Antibody Fv design against a Haladaptatus thioredoxin family protein

The target is a thioredoxin family protein from unclassified Haladaptatus: MTVTLKDFYADWCGPCKTQDPILDELEEDWGDVSFEKVNVDEEQDIANEYQVRSLPTLIIENDDGVVERFVGVTQREDIEAALEKASA

The starting Fv, with each chain numbered sequentially, is: VH: EVQLVQSGPEVKKPGASIKVSCRASGYTFDSYAITWVRQAPGQGLEWMGWISLKSGFTNSAQKFQGRVTMTTDTSTSTAYMEVRSLRSDDTAVYYCARADYDDDDGYYFDYWGQGTLVTVSS VL: DIVMTQSPLSLPVTLGQPASISCRSSRGLGVGDGPDYLNWFQQRPGQSPRRLIHNGSNRASGVPDRFSGSGSRTDFTLKISRVEAEDVGVYYCMQGLYEPYTFGQGTKVEIK

Here is the predicted structure of the unmutated complex.
């Protein structure tokens, strides 16, 4: 089971920078999860595919598809619950 | 000097559409986002959405989704915001503002256009 | 949506006296030891909004030092140390952390 967290952001998005340290801490503890950053100004086709309409947006997915979507700055506890769900 | 110059005031009937322009000068147009904010007469400010000037990627507040389209024209350094199916409660001054981010200062709207009054009346 | 509540909504002041405006958010506007994403705008009669303060306390370029912002998390204050005639207008706080970005109701400052 491959679990990926996609972090949709833009360089001009201030709240996106607030999300970064939370994800950095999670990545240290969740080594089996692939953490991917998606710059919506560079990867417009991917942002449109996932219907991202706010920043930051986190999408957690596994081999079966999207497991969870978070809009806005999301705290560690909510992200961890979704990662556990995707890994099960 | 950074300037955002908007199109002039308009009077529309319910059901019509309006497209407001916001021409930017004095900076690299494709480096920031433009935010749209409206203000109904005698009322406060309401954020409508943003558009990336680099990519044209856009988002609007849920309240406006389905009725609002934001676009850019990089060759003229102009952002556009269109509101369709106008209602009388869409009467407002519509502002564009440049969204800015600074590693030290964070995120803020640093420059505003002069505003465009849109009056919707039968 | 994050509710921003300003008080007072109307603030008559005497020239040369201090003024203080409160802004309370329904949710904390900072993360960790980073800044609070709280902005203050001034709108003079008939004009566009003008940024005064960002990140709770950072004055914008060209804003006189009689304007100061303070507070953290959910409670913020804008102070004018000595009100001048040009300070008449409506003052708005805005949170810039969670979309949709939201403004307070505004505080009308006028000379009594």
């Amino acid at each position: 089971m491959t679990v990926t967290l996609k972090d949709f952001y833009a360089d001009w998005c201030g709240p996106c920078k607030t999300q970064d340290p939370i994800l950095d801490e999670l990545e240290e503890d969740w080594g089996d999860v692939s953490f991917e950053k998606v710059n919506v100004d560079e990867e417009q086709d991917i942002a449109n595919e996932y219907q991202v309409r706010s920043l930051p947006t986190l999408i957690i997915e596994n081999d079966d598809g999207v497991v969870e979507r978070f809009v806005g700055v999301t705290q560690r506890e909510d992200i961890e619950a979704a990662l556990e769900k995707a890994s099960a | 000097e950074v300037q955002l110059v908007q199109s002039g005031p308009e009077v529309k009937k319910p059901g019509a559409s309006i497209k407001v322009s916001c021409r930017a000068s004095g900076y690299t147009f494709d480096s920031y986002a433009i935010t749209w904010v409206r203000q109904a007469p005698g009322q406060g400010l309401e954020w409508m959405g943003w558009i990336s000037l680099k990519s044209g990627f856009t988002n609007s507040a849920q309240k406006f989704q389905g009725r609002v389209t934001m676009t850019t024209d990089t060759s003229t350094s102009t952002a556009y915001m269109e509101v369709r199916s106008l209602r009388s409660d869409d009467t407002a001054v519509y502002y564009c503002a440049r969204a800015d981010y600074d590693d030290d200062d964070g995120y803020y709207f640093d420059y505003w256009g002069q505003g465009t009054l849109v009056t919707v009346s039968s | 949506d994050i509710v921003m509540t300003q008080s007072p909504l109307s603030l008559p002041v005497t020239l040369g006296q201090p003024a203080s405006i409160s802004c309370r958010s329904s949710r904390g506007l900072g993360v960790g030891d980073g800044p609070d994403y709280l902005n203050w705008f001034q709108q003079r009669p008939g004009q566009s909004p003008r940024r005064l303060i960002h990140n709770g306390s950072n004055r914008a370029s060209g804003v006189p030092d009689r304007f100061s912002g303070s507070g953290s998390r959910t409670d913020f204050t804008l102070k004018i140390s000595r009100v001048e005639a040009e300070d008449v207008g409506v003052y708005y706080c805005m949170q810039g952390l969670y979309e949709p970005y939201t403004f307070g109701q505004g505080t009308k400052v006028e000379i009594k």

Everything said here about structures and binding comes from computational prediction, not from measurement.

The starting design is our first reference. We begin with heavy-chain A to R at position 33 and K to T at 54, plus light-chain Y to I at 98. The alanine rests against target W12, the lysine touches target D41 and forms a salt bridge with E42, and the tyrosine grazes target V73. The mutant ranks far lower and cannot be placed reliably on the target. Arginine may crowd target W12, and threonine cannot keep the salt bridge.

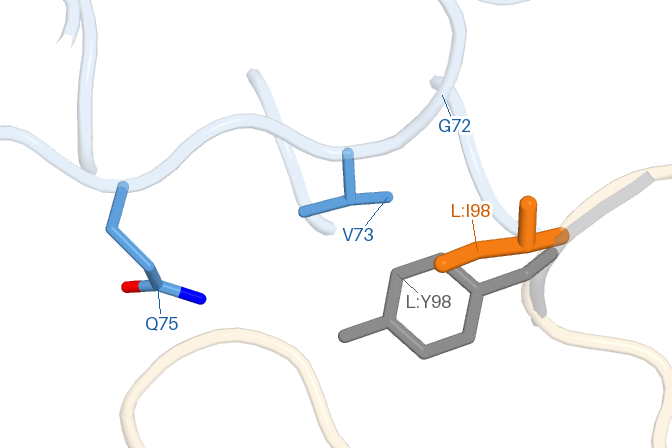
Light-chain Y to I at 98 on the reference pose, with the old side chain gray, the new orange, and target G72, V73 and Q75 blue. These views use one predicted model apiece and draw its polar contacts as dashes; the description keeps to bonds found in a majority of the models.

Next come heavy-chain S to G at position 52 and S to T at 55. Both serines hydrogen-bond to target D41; the first also touches target W12, the second Q44. The pair is predicted to be deleterious. Both bonds disappear, which probably outweighs new light-chain contacts with target I22 and Q75.

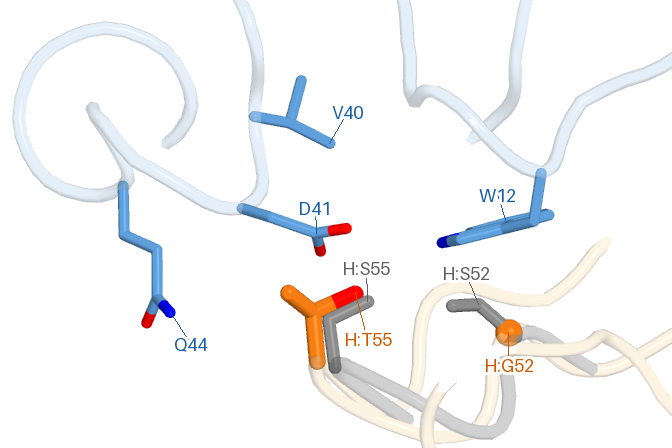
Heavy-chain S to G at 52 and S to T at 55, near target W12, D41 and Q44.

Now take heavy-chain S to N at position 52 and S to P at 55, with light-chain V to A at 31 and L to Y at 97. The serines hold target D41, and both light-chain residues touch target T18. This mutant is expected to be a much weaker binder. No dependable complex emerges, perhaps partly because proline removes a hydroxyl and constrains the CDR-H2 backbone.

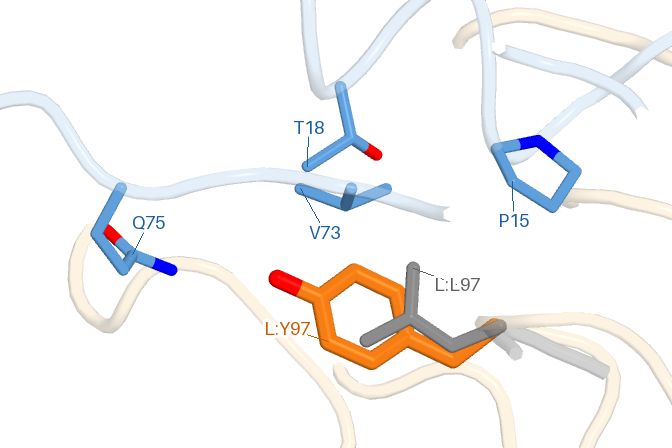
Light-chain L to Y at 97 on the reference pose, near target P15, T18 and V73.

Heavy-chain A to M at position 33 and light-chain L to N at 97 replace residues touching target W12 and T18, respectively. The result ranks far lower, with no trustworthy binding geometry. As with arginine, a long side chain may not fit beside target W12, though neither swap at 33 is tested alone.

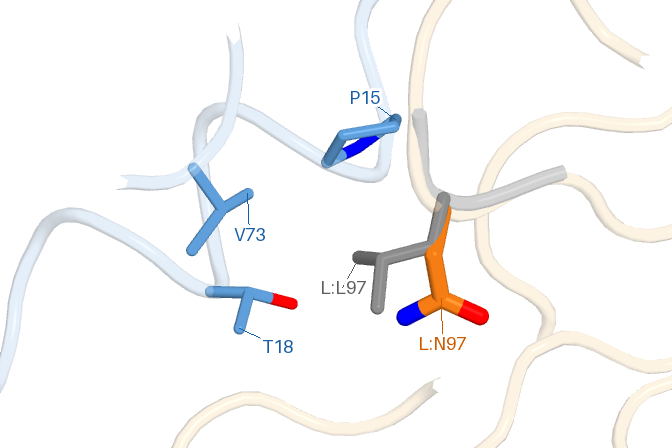
Light-chain L to N at 97 on the reference pose, near target P15, T18 and V73.

Another mutant combines heavy-chain W to M at position 50 and S to W at 55 with light-chain V to Q at 31 and E to Q at 99. The old heavy-chain residues meet target W12, L55, D41 and Q44, and the light-chain pair meets target T18 and S54. The combination is predicted to be strongly deleterious. Its placement is uncertain; losing a broad aromatic surface while enlarging a small hydrogen-bonding residue could explain that.

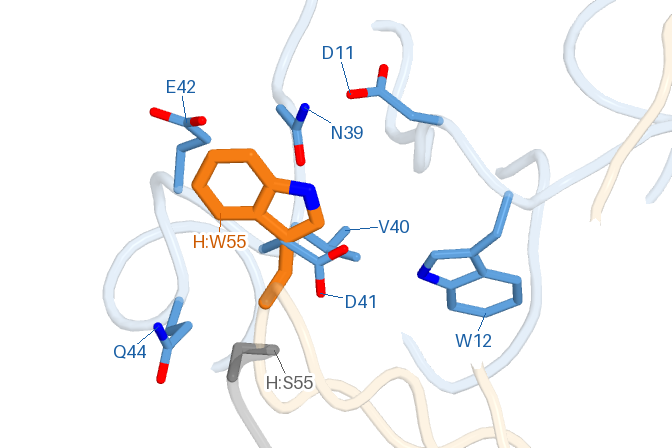
Heavy-chain S to W at 55 on the reference pose, near target W12, D41 and Q44.

Consider heavy-chain S to A at position 52 and F to R at 57, with light-chain Y to D at 37 and L to I at 97. The serine bonds to target D41, and the phenylalanine covers target V40, A47 and V52. Both light-chain residues meet target T18, the tyrosine also G14. The set is predicted to be neutral, and the reference stays. Arginine hydrogen-bonds to target N48 and the V52 backbone, and isoleucine adds target V73. These gains may offset the lost serine bond and tyrosine contacts.

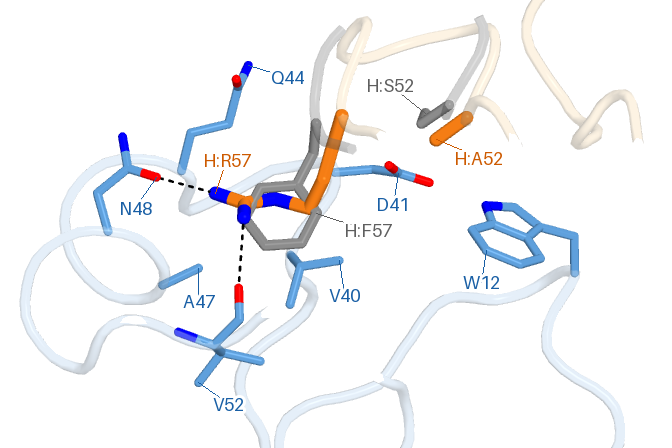
Heavy-chain F to R at 57 and S to A at 52, near target W12, D41, N48 and V52.

Heavy-chain S to G at position 55 and F to P at 57 alter a partner of target D41 and the ring over target V40, A47 and V52. Much weaker binding is expected. No reliable complex is found, plausibly because the swaps strip away both contacts and disturb the loop's shape.

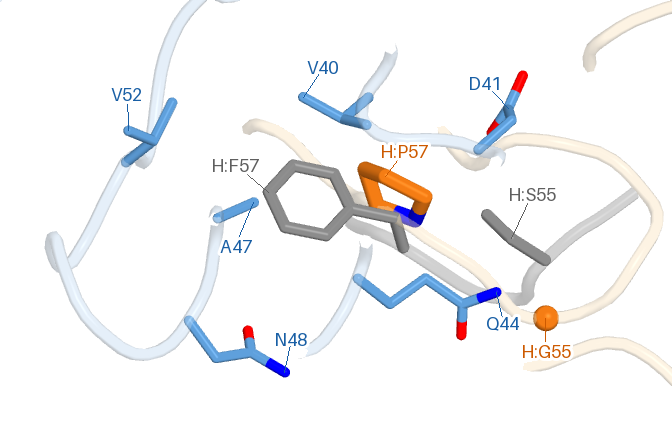
Heavy-chain S to G at 55 and F to P at 57 on the reference pose, near target V40, D41 and V52.

We turn to heavy-chain Y to F at position 32, A to I at 99 and D to E at 103, with light-chain G to T at 96. Only the glycine reaches the target, brushing P15. This mutant ranks far higher and becomes the reference. The new phenylalanine and isoleucine graze target W12, while the other two make no steady contact. More hydrophobic surroundings for that tryptophan may help, but such faint contacts do not explain so large a gain.

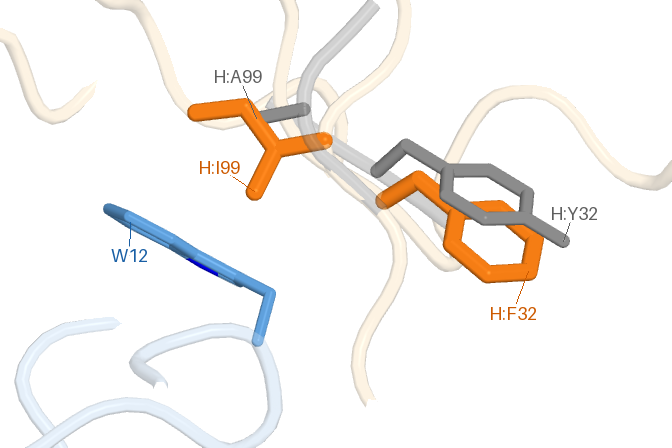
Heavy-chain A to I at 99 and Y to F at 32, beside target W12.

On this reference come heavy-chain S to G at position 55 and F to Y at 57. The serine bonds to target D41, and the phenylalanine covers target V40, A47, V52, R53 and L55. The mutant ranks far lower. Glycine makes no steady contact, tyrosine gives up target A47 and L55, and heavy-chain S52 and K54 lose their bonds to target D41 and E42. CDR-H2 seems to loosen its hold on this acidic patch.

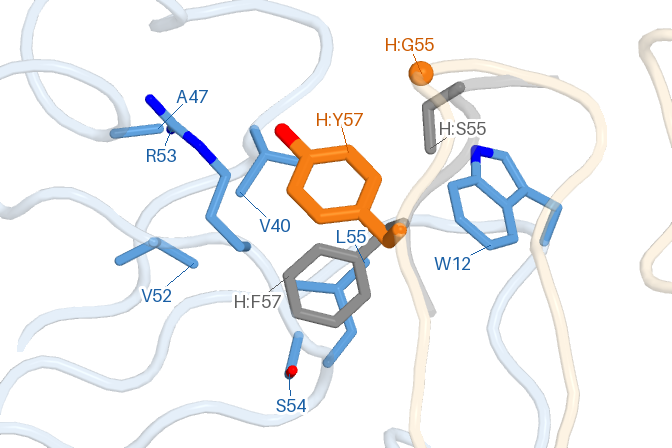
Heavy-chain S to G at 55 and F to Y at 57, near target V40, V52 and R53.

Heavy-chain G to N at position 106 and light-chain E to Q at 99 change residues with no steady target contact in this reference. The swaps are predicted to be strongly deleterious. Glutamine now touches target P15 and asparagine stays clear of the target, so the contacts leave the drop unexplained.

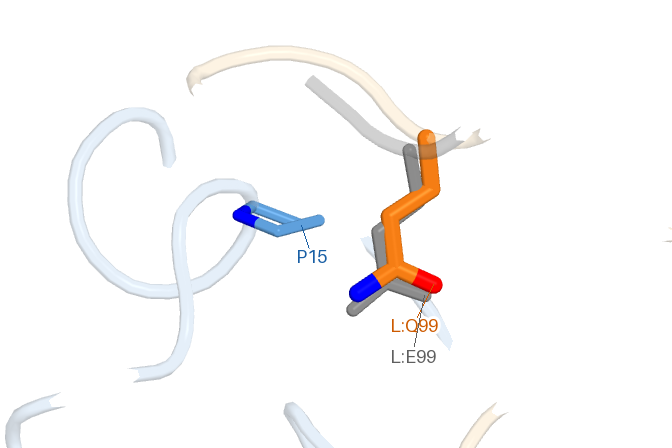
Light-chain E to Q at 99, beside target P15.

The following mutant carries heavy-chain S to Q at position 55 and G to T at 106, plus light-chain V to N at 31 and L to I at 97. The serine meets target D41 and Q44, the glycine has no steady partner, and the light-chain pair grazes target T18 and P15. It is expected to be a much weaker binder. The Fv shifts, and the new residues reach target Q44, W12, K17 and T18. However, the heavy-chain bonds to target D41 and E42 vanish, which probably costs more.

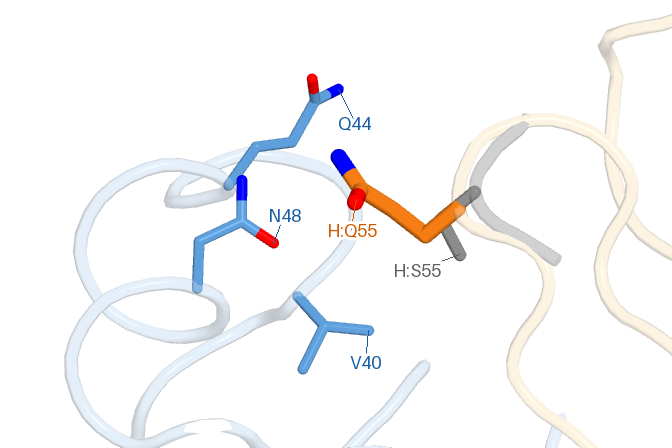
Heavy-chain S to Q at 55, near target V40, Q44 and N48.

Now heavy-chain S to N at position 52 and S to F at 55 accompany light-chain E to L at 99. Both serines bond to target D41, while the glutamate lacks a steady contact. The mutant ranks far lower, and its position on the target is unresolved. Phenylalanine offers no hydroxyl and may be too bulky here.

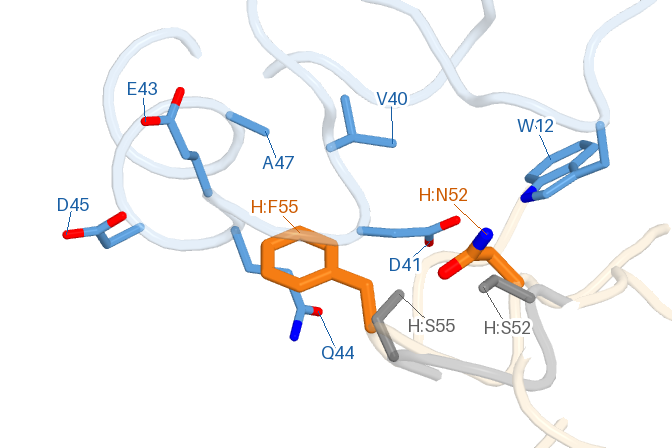
Heavy-chain S to N at 52 and S to F at 55 on the reference pose, near target W12, D41 and Q44.

Heavy-chain S to D at position 31 and light-chain T to S at 96 replace residues that have no steady target partner. The pair is predicted to be beneficial and is carried forward. Aspartate brushes target W12 and serine brushes target G14. Heavy-chain S52 gains a hydrogen bond to target W12, and heavy-chain Y107 trades target G14 for K17, so the benefit may be indirect.

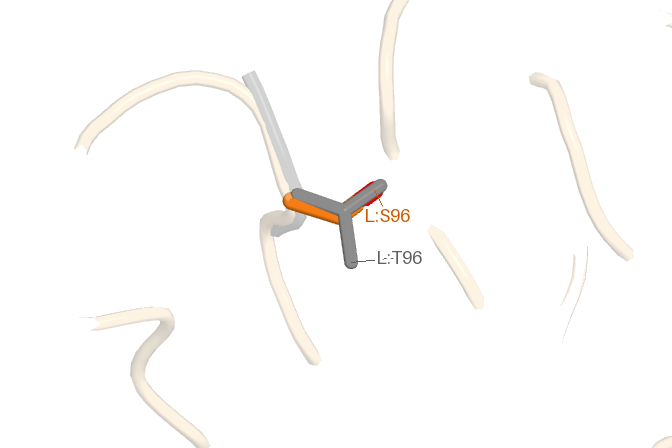
Light-chain T to S at 96, with no target residue near enough to draw.

Next are heavy-chain F to Y at position 32, A to G at 33 and I to N at 99. All three old residues touch target W12, the phenylalanine only lightly. This mutant ranks far lower. The Fv moves, the replacements merely graze that tryptophan, and heavy-chain S52 and Y107 lose interactions with it. Snug nonpolar packing around the indole ring appears to matter.

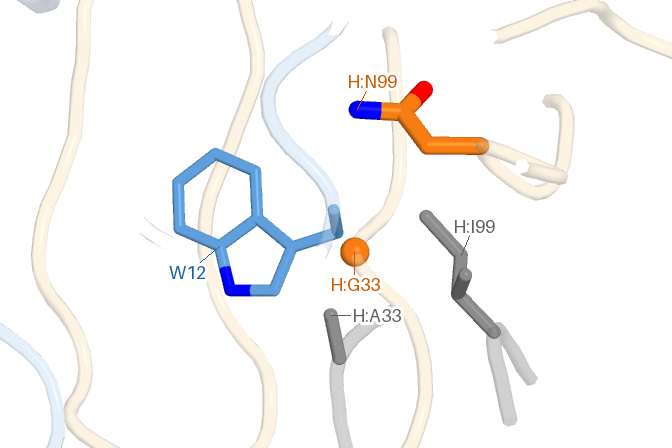
Heavy-chain A to G at 33 and I to N at 99, beside target W12.

Take heavy-chain F to S at position 29 and T to S at 58, with light-chain S to T at 96. The phenylalanine has no steady target contact, while the other two graze target R53 and G14, respectively. The mutant is expected to be a stronger binder and becomes the reference. In a shifted pose, heavy-chain S58 and S55 make backbone hydrogen bonds to target R53 and Q44. These may outweigh some lost contacts and the approach of heavy-chain D31 to the like charges of target D11 and D41. Light-chain position 96 has now changed in both directions in improved mutants, so neither serine nor threonine is clearly preferred.

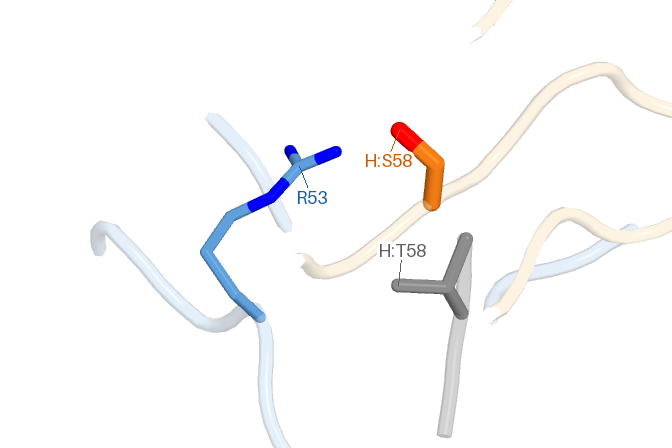
Heavy-chain T to S at 58, beside target R53.

Heavy-chain S to F at position 58 comes with light-chain L to P at 97 and Y to A at 98. The serine's backbone bonds to target R53, the leucine touches target P15 and V73, and the tyrosine lies against target G72 and V73, bonding to the latter's backbone. The set is predicted to be strongly deleterious. The pose changes and these contacts fade, probably a greater loss than proline's new backbone bond to target T18 can repay.

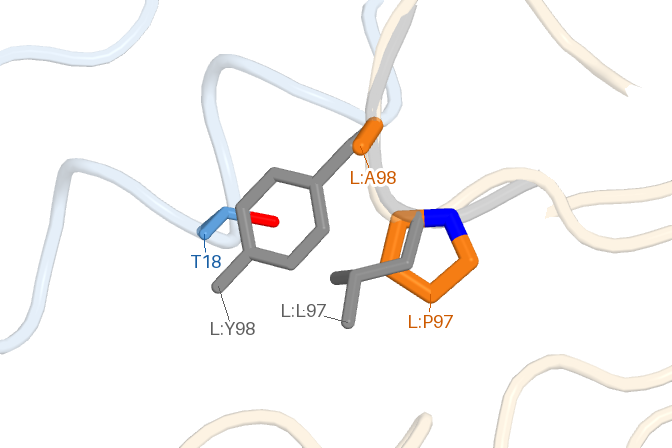
Light-chain L to P at 97 and Y to A at 98, near target T18.

Consider heavy-chain D to P at position 31, S to R at 52 and Y to E at 101. The aspartate sits near target D11 and D41, the serine bonds to D41, and the tyrosine covers target W12, G14 and K17. The mutant ranks far lower. Arginine forms a salt bridge with target D41 and proline removes the like charge, but the Fv shifts and glutamate only skims target W12 and K17. Lost aromatic packing and fewer contacts from heavy-chain K54 and S55 are plausible causes.

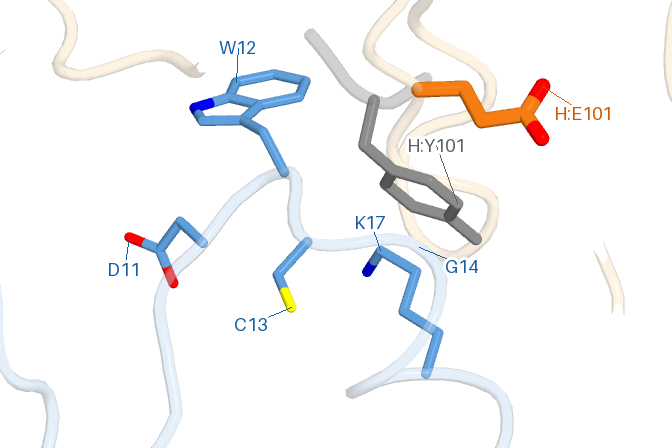
Heavy-chain Y to E at 101, near target W12, G14 and K17.

The best design differs from the start by heavy-chain S29, D31, F32, S58, I99 and E103 and light-chain T96. It ranks far higher than the start, and its interface is confidently predicted. Its sequence is: VH: EVQLVQSGPEVKKPGASIKVSCRASGYTSDDFAITWVRQAPGQGLEWMGWISLKSGFSNSAQKFQGRVTMTTDTSTSTAYMEVRSLRSDDTAVYYCARIDYDEDDGYYFDYWGQGTLVTVSS VL: DIVMTQSPLSLPVTLGQPASISCRSSRGLGVGDGPDYLNWFQQRPGQSPRRLIHNGSNRASGVPDRFSGSGSRTDFTLKISRVEAEDVGVYYCMQTLYEPYTFGQGTKVEIK

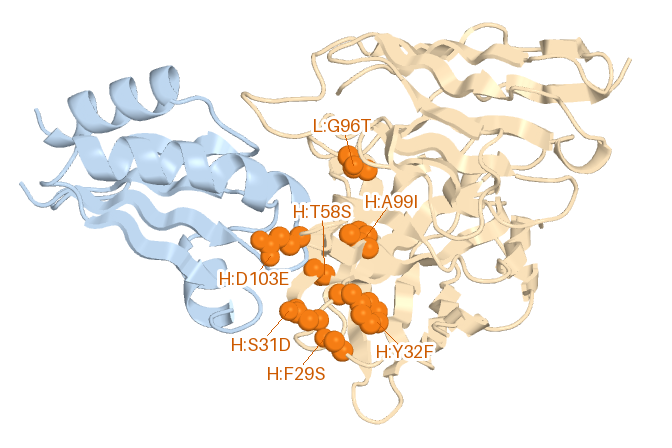
The final complex, with the target pale blue, the binder pale orange and the changed side chains as orange spheres.

The predictions favor a binder that surrounds target W12 with nonpolar heavy-chain residues: small A33, aromatic W50 and Y101, and branched I99. At target D41 they favor the small hydroxyl side chains of heavy-chain S52 and S55. Every mutant replacing S55 ranks lower, whereas alanine at 52 is tolerated in one combination. That combination also tolerates arginine in place of heavy-chain F57, which covers target V40 and A47. Nearby, heavy-chain S58 and N59 supply hydrogen bonds to target R53 and S54.

Along target C13 to T18, the models favor the aromatic rings of heavy-chain Y107 and light-chain Y37, and around target V73 the hydrophobic surfaces of light-chain V31, L97 and Y98. They disfavor long side chains at heavy-chain 33, bulky replacements for heavy-chain S52 and S55, proline in CDR-H2, and thinner packing around target W12 or V73. Because every mutant carries several swaps, these preferences are inferences from combinations.